# A nanobody against a DUF4160 domain-containing protein from Phycisphaerae

Target: MPVVFRVGSLVFYFYSNEGNEPPHIHVRKGKGENESVGKWWLADGSSVFAEGFTNAELRTIRSTVLTRRQELIDAWNTHFSN

Starting nanobody, numbered sequentially rather than by an antibody scheme: QVQLVETGGGLVQPGGSLKLSCAASGSTSSIYSMGWYRQAPGKQRELVATMIGDRPIISEDSVKGRFTISRDNAKNTVYLQMNSLKPEDTAVYYCNALDIGRRVEDYWGQGTQVTVSS

Backbone model:
Amino acid sequence: MPVVFRVGSLVFYFYSNEGNEPPHIHVRKGKGENESVGKWWLADGSSVFAEGFTNAELRTIRSTVLTRRQELIDAWNTHFSN
Amino acid sequence: QVQLVETGGGLVQPGGSLKLSCAASGSTSSIYSMGWYRQAPGKQRELVATMIGDRPIISEDSVKGRFTISRDNAKNTVYLQMNSLKPEDTAVYYCNALDIGRRVEDYWGQGTQVTVSS
């Protein structure tokens, strides 16, 4: 489960088996049953799902996806295009 | 490779309208989305609108109802119709295409200036 980067307590990562989907990123925070978890499309920064995040965290995640888009694309290609 | 060419920018008075065009050429068969971002001086680039297939996405509440994105399927061209323009819409508008062929590639146009001023 490759981690791409962290923003504070938010962990941005891929699942290894999702390379045939449109480009996206998973984000998690916390551990166990209190874990916040979600999935965002790179194309427009919209969520597929998001559970347990605050509104401030959701704004941070969307802003990060849109502003660090090239970094996420490069990581996607490195992980899935080999 | 994909080349993107924007047209339609310019100077307009508040309340006016502009229509931006972005034409894609080259290897366009795996383009997943096409749309516009904008960047005002001193601000981060922000998504304005994009087409994913035939689905329009308008990103910001401040432009909803005023901006419309559309697509000419035959020409690999997307349009941004901007109505009721405000000084706050002043920015460089960049066309973007996300290509999801064998590699995911992000393509950007050179940008076109939109200035809304009395």

All structures and changes in binding described here were computed, not measured.

## CDR3 and CDR1

In round 1, the binder was altered by Leu98Met and Asp106Leu, both in CDR3. Its predicted grip on the target tightened. Leu98 had touched only the target's Ala43, whereas the longer methionine also reached Pro23 and Leu42. Leu106 gave up the aspartate's salt bridge to the target's Arg69, but still lay against Arg69 and Ile73 and added Gln70. Broader nonpolar contact may have outweighed the lost charge pair, though neither change could be credited alone. Both were carried forward.

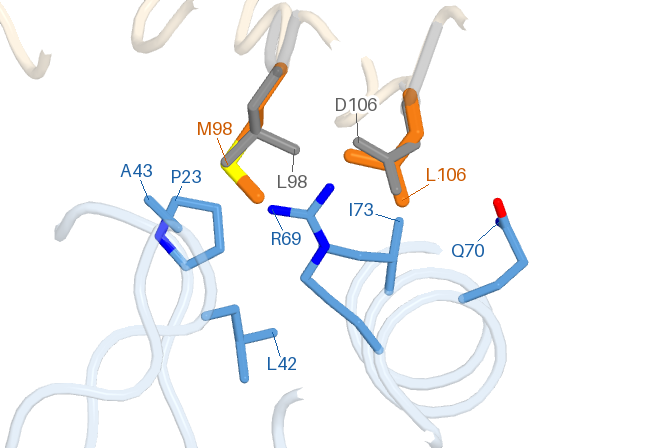
Leu98Met and Asp106Leu, with old side chains in gray, new ones in orange, and the target's Pro23, Leu42, Ala43, Arg69, Gln70 and Ile73 in blue. Here and below, any dashes link polar atoms that lie close in one sampled model; only those that persist from model to model count as bonds in the text.

The round 2 variant, Tyr32Phe in CDR1 with Leu106Tyr, showed far poorer predicted binding. Tyr32 had rested on the target's Pro22 and Ala43, and Leu106 on its helical surface, but the variant could not be placed reliably. A ring at 106 may have been too bulky, although the lost hydroxyl at 32 could also have mattered.

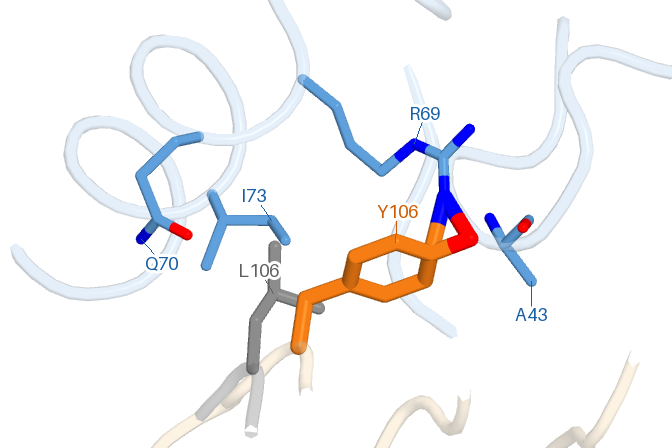
Leu106Tyr beside the target's Ala43, Arg69, Gln70 and Ile73.

## CDR2 and the neighboring loops

Modelling Tyr32Met with Ser59Asn in round 3 suggested essentially unchanged binding. Met32 kept the target's Pro22 and traded Ala43 for Pro23. In CDR2, Ser59 had hydrogen-bonded to the target's Arg62; Asn59 made a backbone hydrogen bond there and also bonded to Asp44. The binder's Thr50 replaced Ile52 against Asp44, and Leu106 lost the target's Gln70. Gains and losses apparently balanced, and neither change was kept.

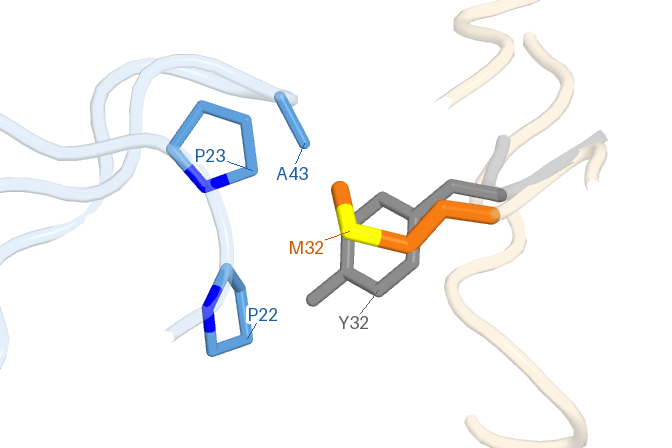
Tyr32Met beside the target's Pro22, Pro23 and Ala43.

With the best design so far as the baseline, Ser59Thr and Arg103Lys lowered predicted affinity in round 4. Thr59 only grazed the target's Asp44 and Arg62, without serine's hydrogen bond. In CDR3, Lys103 lay against the target's Asn77 as arginine had. The missing bond was the visible difference, but either change could have contributed.

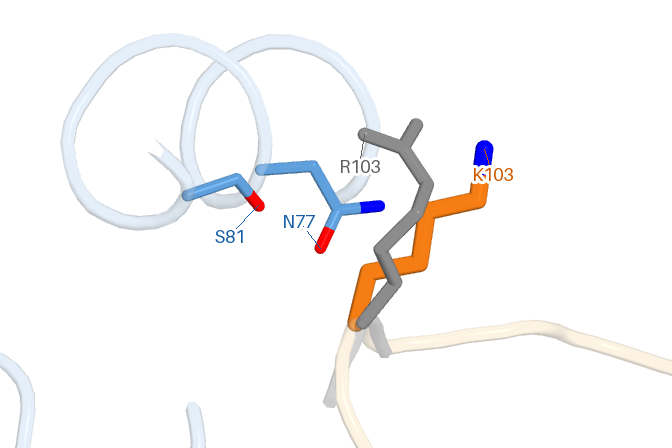
Arg103Lys near the target's Asn77 and Ser81.

Following Ile100Pro in round 5, the modelled complex showed severely impaired binding. Both side chains at this CDR3 position sat against the target's Pro23, so the contacts did not explain the drop. Proline restricts the backbone and removes its amide hydrogen, which may have disfavored the loop's bound shape.

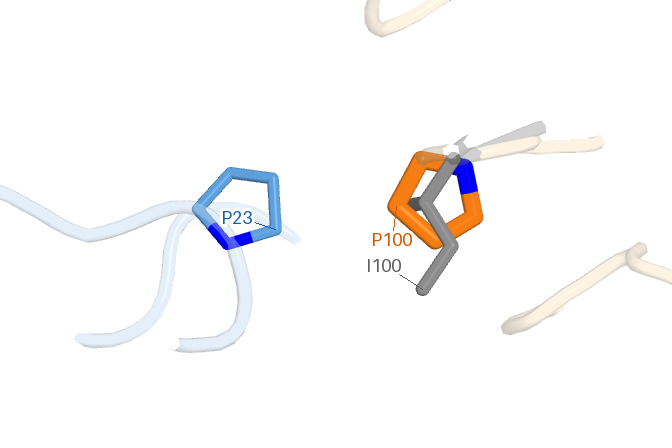
Ile100Pro next to the target's Pro23.

In round 6, the binder received Ile52Phe in CDR2 and Leu106Tyr. Its predicted grip loosened greatly. Ile52 had lain against the target's Ala43 and Asp44, and no dependable pose emerged with the two rings. Tyr106 had now fared badly with different partners, which cast suspicion on it without clearing Phe52.

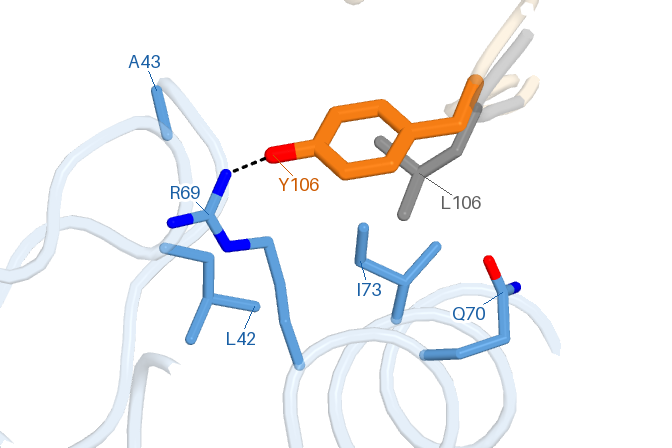
Leu106Tyr with the target's Leu42, Ala43, Arg69, Gln70 and Ile73.

## CDR3 along the target's helical surface

The round 7 variant, Arg102Gln with Val104Ser, showed poorer predicted binding. Arg102 had made a backbone hydrogen bond to the target's Ser81, which Gln102 merely brushed. Val104 had nestled among the target's Pro23, Ile73 and Trp76. Serine kept Ile73 and the backbone hydrogen bond to Asn77 but lost the other contacts, while the binder's Met98 gained Ile73. A small polar side chain probably covered this hydrophobic patch less well.

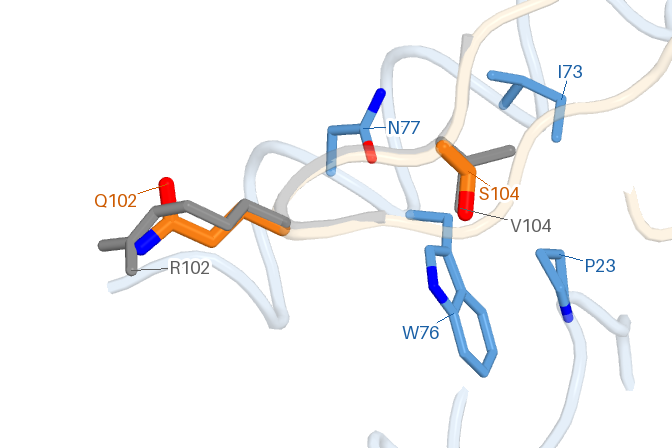
Val104Ser and Arg102Gln with the target's Pro23, Ile73, Trp76 and Asn77.

Evaluating Ile57Arg in CDR2 with Leu106Arg in round 8 suggested much poorer binding. Ile57 had touched the target's Asp44, but the variant's position on the target was uncertain. Arg106 would have put a long, positive side chain beside the target's Arg69, a plausible source of crowding and repulsion. The part played by Arg57 remained unknown.

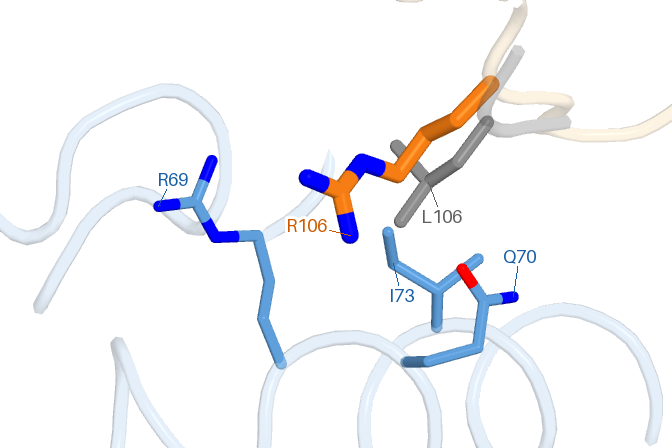
Leu106Arg beside the target's Arg69, Gln70 and Ile73.

Against the best design so far, Ser33Lys in CDR1 and Leu106Phe sharply lowered predicted affinity in round 9. Ser33 had only skimmed the target's Ala43, and the variant yielded no trustworthy pose. Every residue larger than leucine tried at 106 had given this result, suggesting limited room, although each had come with a second change.

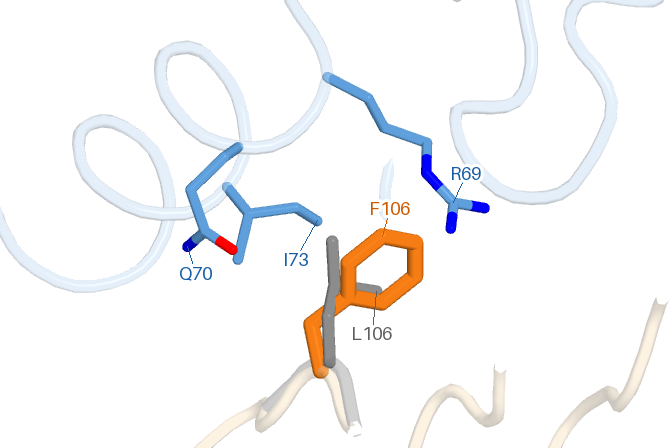
Leu106Phe, laid onto the earlier design's pose, with the target's Arg69, Gln70 and Ile73.

Following Arg102Ser and Val104Gln in round 10, predicted binding was badly impaired. With no reliable placement, it was unclear what became of the backbone bonds to the target's Ser81 and Asn77. Glutamine is longer and more polar than valine and may have suited the Pro23, Ile73 and Trp76 patch poorly, but its effect was not separated from that of Ser102.

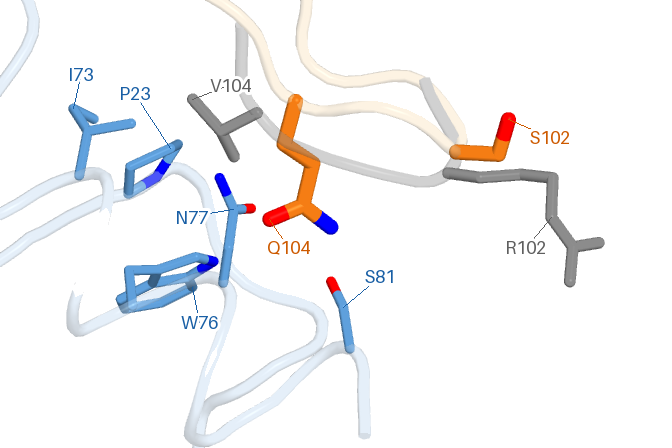
Val104Gln and Arg102Ser, laid onto the earlier design's pose, with the target's Pro23, Ile73, Trp76, Asn77 and Ser81.

## Around the target's Pro22, Pro23 and Ala43

In round 11, the binder was altered by Tyr32Lys and Ile57Thr. Its modelled grip became much looser. Lys32 found no lasting contact in place of tyrosine's on the target's Pro22 and Ala43. The shorter Thr57 scarcely reached the target's Asp44, although the binder's Thr50 moved against it. Since methionine had held on to Pro22, that nonpolar spot plausibly preferred an uncharged partner.

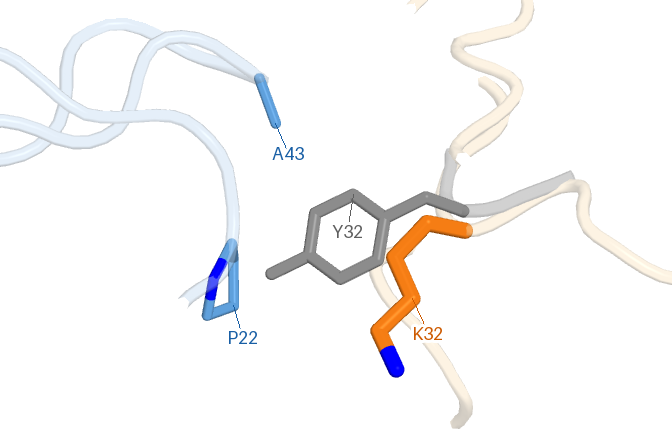
Tyr32Lys near the target's Pro22 and Ala43.

The Val104Leu variant of round 12 showed far poorer predicted binding. Leucine retained valine's contacts with the target's Pro23, Ile73 and Trp76, and the backbone bond to Asn77. Elsewhere, however, the binder's Met98 lost the target's Pro23, and Ser59 lost its hydrogen bond to Arg62. The larger, differently branched side chain may have nudged the binder out of position, so hydrophobicity alone was not enough.

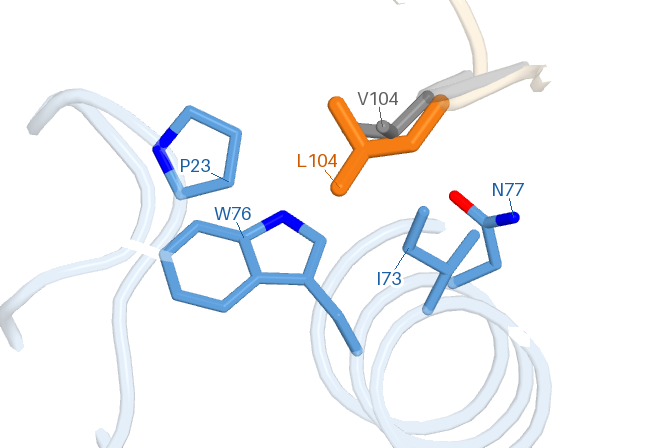
Val104Leu among the target's Pro23, Ile73, Trp76 and Asn77.

Assessing Met98Leu with Arg102Phe in round 13 suggested poorer binding. Restoring leucine gave up the target's Pro23 and Leu42, leaving only Ala43. Phe102 made only glancing contact with the target's Ser81, without the backbone bond. This fitted a benefit from methionine's reach, but did not isolate it.

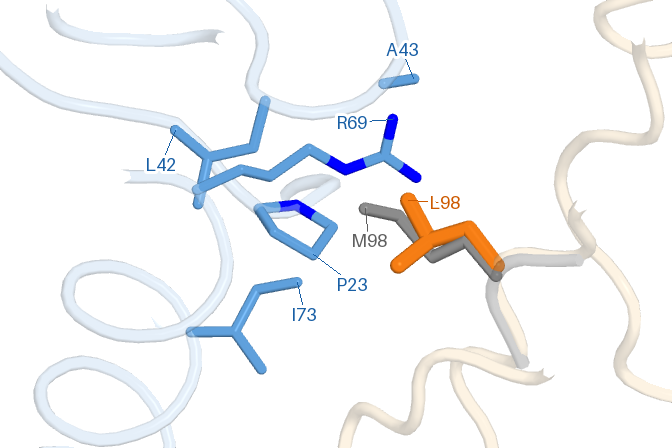
Met98Leu with the target's Pro23, Leu42, Ala43, Arg69 and Ile73.

Relative to the best design so far, Met98Tyr greatly lowered predicted affinity in round 14. Methionine had fitted against the target's Pro23, Leu42 and Ala43, whereas tyrosine left no convincing pose. The site likely accommodated a slender, flexible chain more readily than a broad, rigid ring.

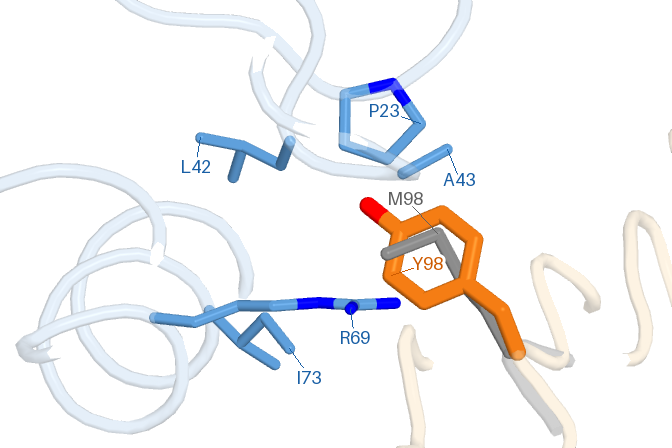
Met98Tyr with the target's Pro23, Leu42, Ala43, Arg69 and Ile73.

## Around the target's Arg69 and Asp44

Following Asn96Gln in round 15, the complex showed about the same predicted binding. The longer amide at this CDR3 position still hydrogen-bonded to the target's Arg69. The binder's Met98 lost the target's Pro23 and Leu106 lost Gln70, at no evident cost, a caution against reading much into individual contacts. Asn96 stayed.

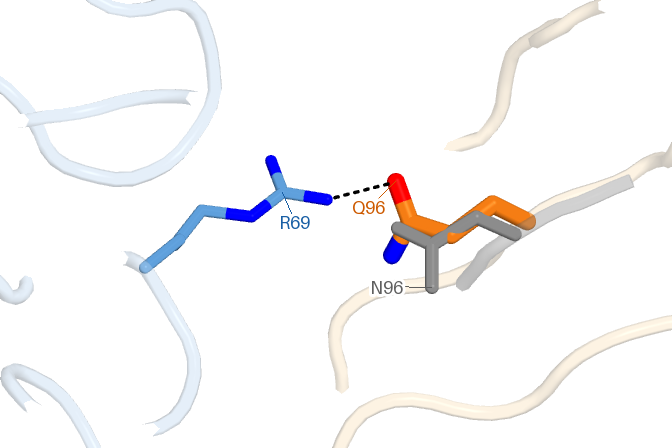
Asn96Gln beside the target's Arg69.

In round 16, the binder received Ser33Ala and Ile57Lys. Its predicted grip tightened. Ala33, like serine, hardly touched the target's Ala43. Lys57 replaced isoleucine's nonpolar contact with a salt bridge to the target's Asp44. The binder's Thr50 also took over from Ile52 against Asp44, and Ser59 lost its hydrogen bond to the target's Arg62. The new charge pair was the likeliest explanation, though Ala33 may have helped. Both changes were carried forward.

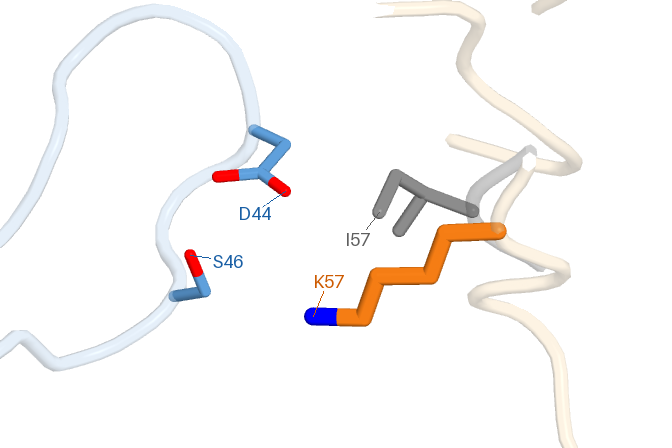
Ile57Lys with the target's Asp44 and Ser46.

## CDR3 and its surroundings

The Asp99Ala variant of round 17 showed better predicted binding and became the best design so far. Neither residue at this CDR3 position kept a steady contact with the target, so direct contacts offered no explanation. Removing a negative charge may have altered the loop's preferred shape or its longer-range electrostatics.

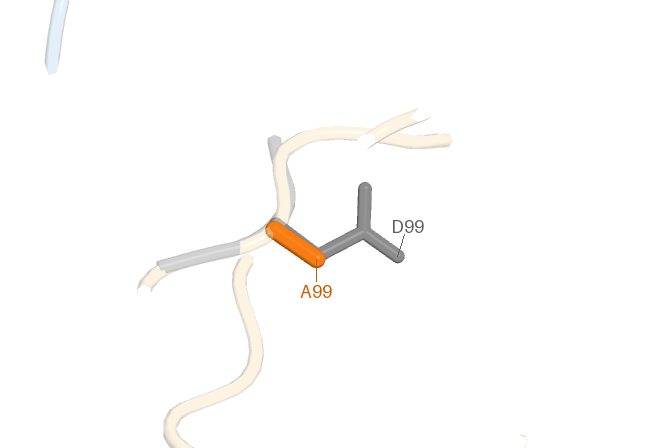
Asp99Ala, with no target residue close enough to be drawn.

Modelling Ala33Phe with Val104His in round 18 suggested far poorer binding, despite added contacts. Phe33 settled against the target's Ala43. Val104 by now touched the target's Pro23 and Ile73; histidine kept those and the backbone bond to Asn77, and also contacted and hydrogen-bonded to Trp76. The binder's Met98 gained the target's Ile73, but framework Leu47 lost Leu66 and Thr50 lost Asp44. Either new ring may have displaced the binder.

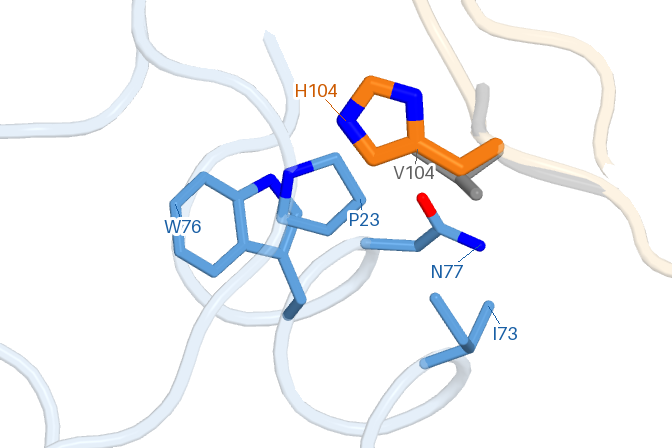
Val104His among the target's Pro23, Ile73, Trp76 and Asn77.

With the best design so far as the baseline, Ile52Leu and Ile100Asp steeply lowered predicted affinity in round 19. Leu52 left the target's Asp44 and only brushed Ala43. Asp100 stayed against the target's Pro23, placing a charge on a nonpolar ring. The binder's Lys57 lost its salt bridge, Leu106 lost the target's Gln70, and Met98 traded Pro23 for Ile73. These scattered losses suggested a shifted interface, attributable to neither change alone.

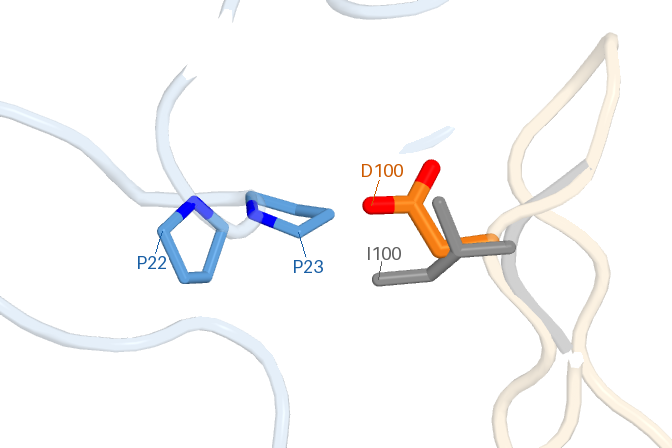
Ile100Asp near the target's Pro22 and Pro23.

## What the target wants from a binder

The best design overall came from round 17 and carried Ser33Ala, Ile57Lys, Leu98Met, Asp99Ala and Asp106Leu. It was predicted to bind far better than the starting nanobody, with a confidently modelled interface.

Final sequence: QVQLVETGGGLVQPGGSLKLSCAASGSTSSIYAMGWYRQAPGKQRELVATMIGDRPKISEDSVKGRFTISRDNAKNTVYLQMNSLKPEDTAVYYCNAMAIGRRVELYWGQGTQVTVSS

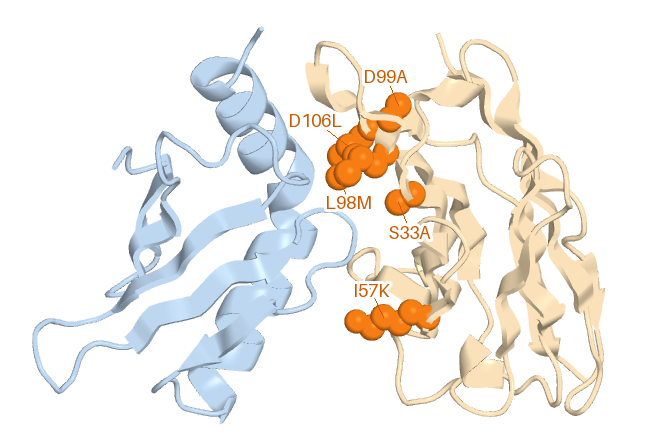
The whole final complex, with the target in pale blue, the binder in pale orange and side chains that differ from the start as orange spheres.

The predictions favored closely fitting nonpolar side chains in the binder's CDR3: flexible Met98 against the target's Pro23, Leu42 and Ala43; Ile100 on Pro23; compact Val104 between Pro23 and Ile73, with its backbone bonded to Asn77; and Leu106 along Arg69, Gln70 and Ile73. Alanine was preferred to aspartate at 99, even without direct contact. In CDR1, Tyr32 covered the target's Pro22 and Ala43, and methionine there appeared tolerable.

Around this core, the models favored complementary polar partners. The binder's Lys57 paired with the target's Asp44, which Leu47, Thr50 and Ile52 also contacted. Framework Tyr37 and an amide at 96 hydrogen-bonded to the target's Arg69, Ser59 made a backbone bond to Arg62, and Arg103 rested on Asn77.

The clearest predicted penalties came from single changes in the binder: tyrosine at 98, proline at 100 and leucine at 104. Paired changes also argued, less directly, against rings or arginine at 106, polar residues at 104, lysine at 32, aspartate at 100, large residues at 33 and replacing Arg102. Overall, the predictions favored matching the target's shape and charge over adding bulk.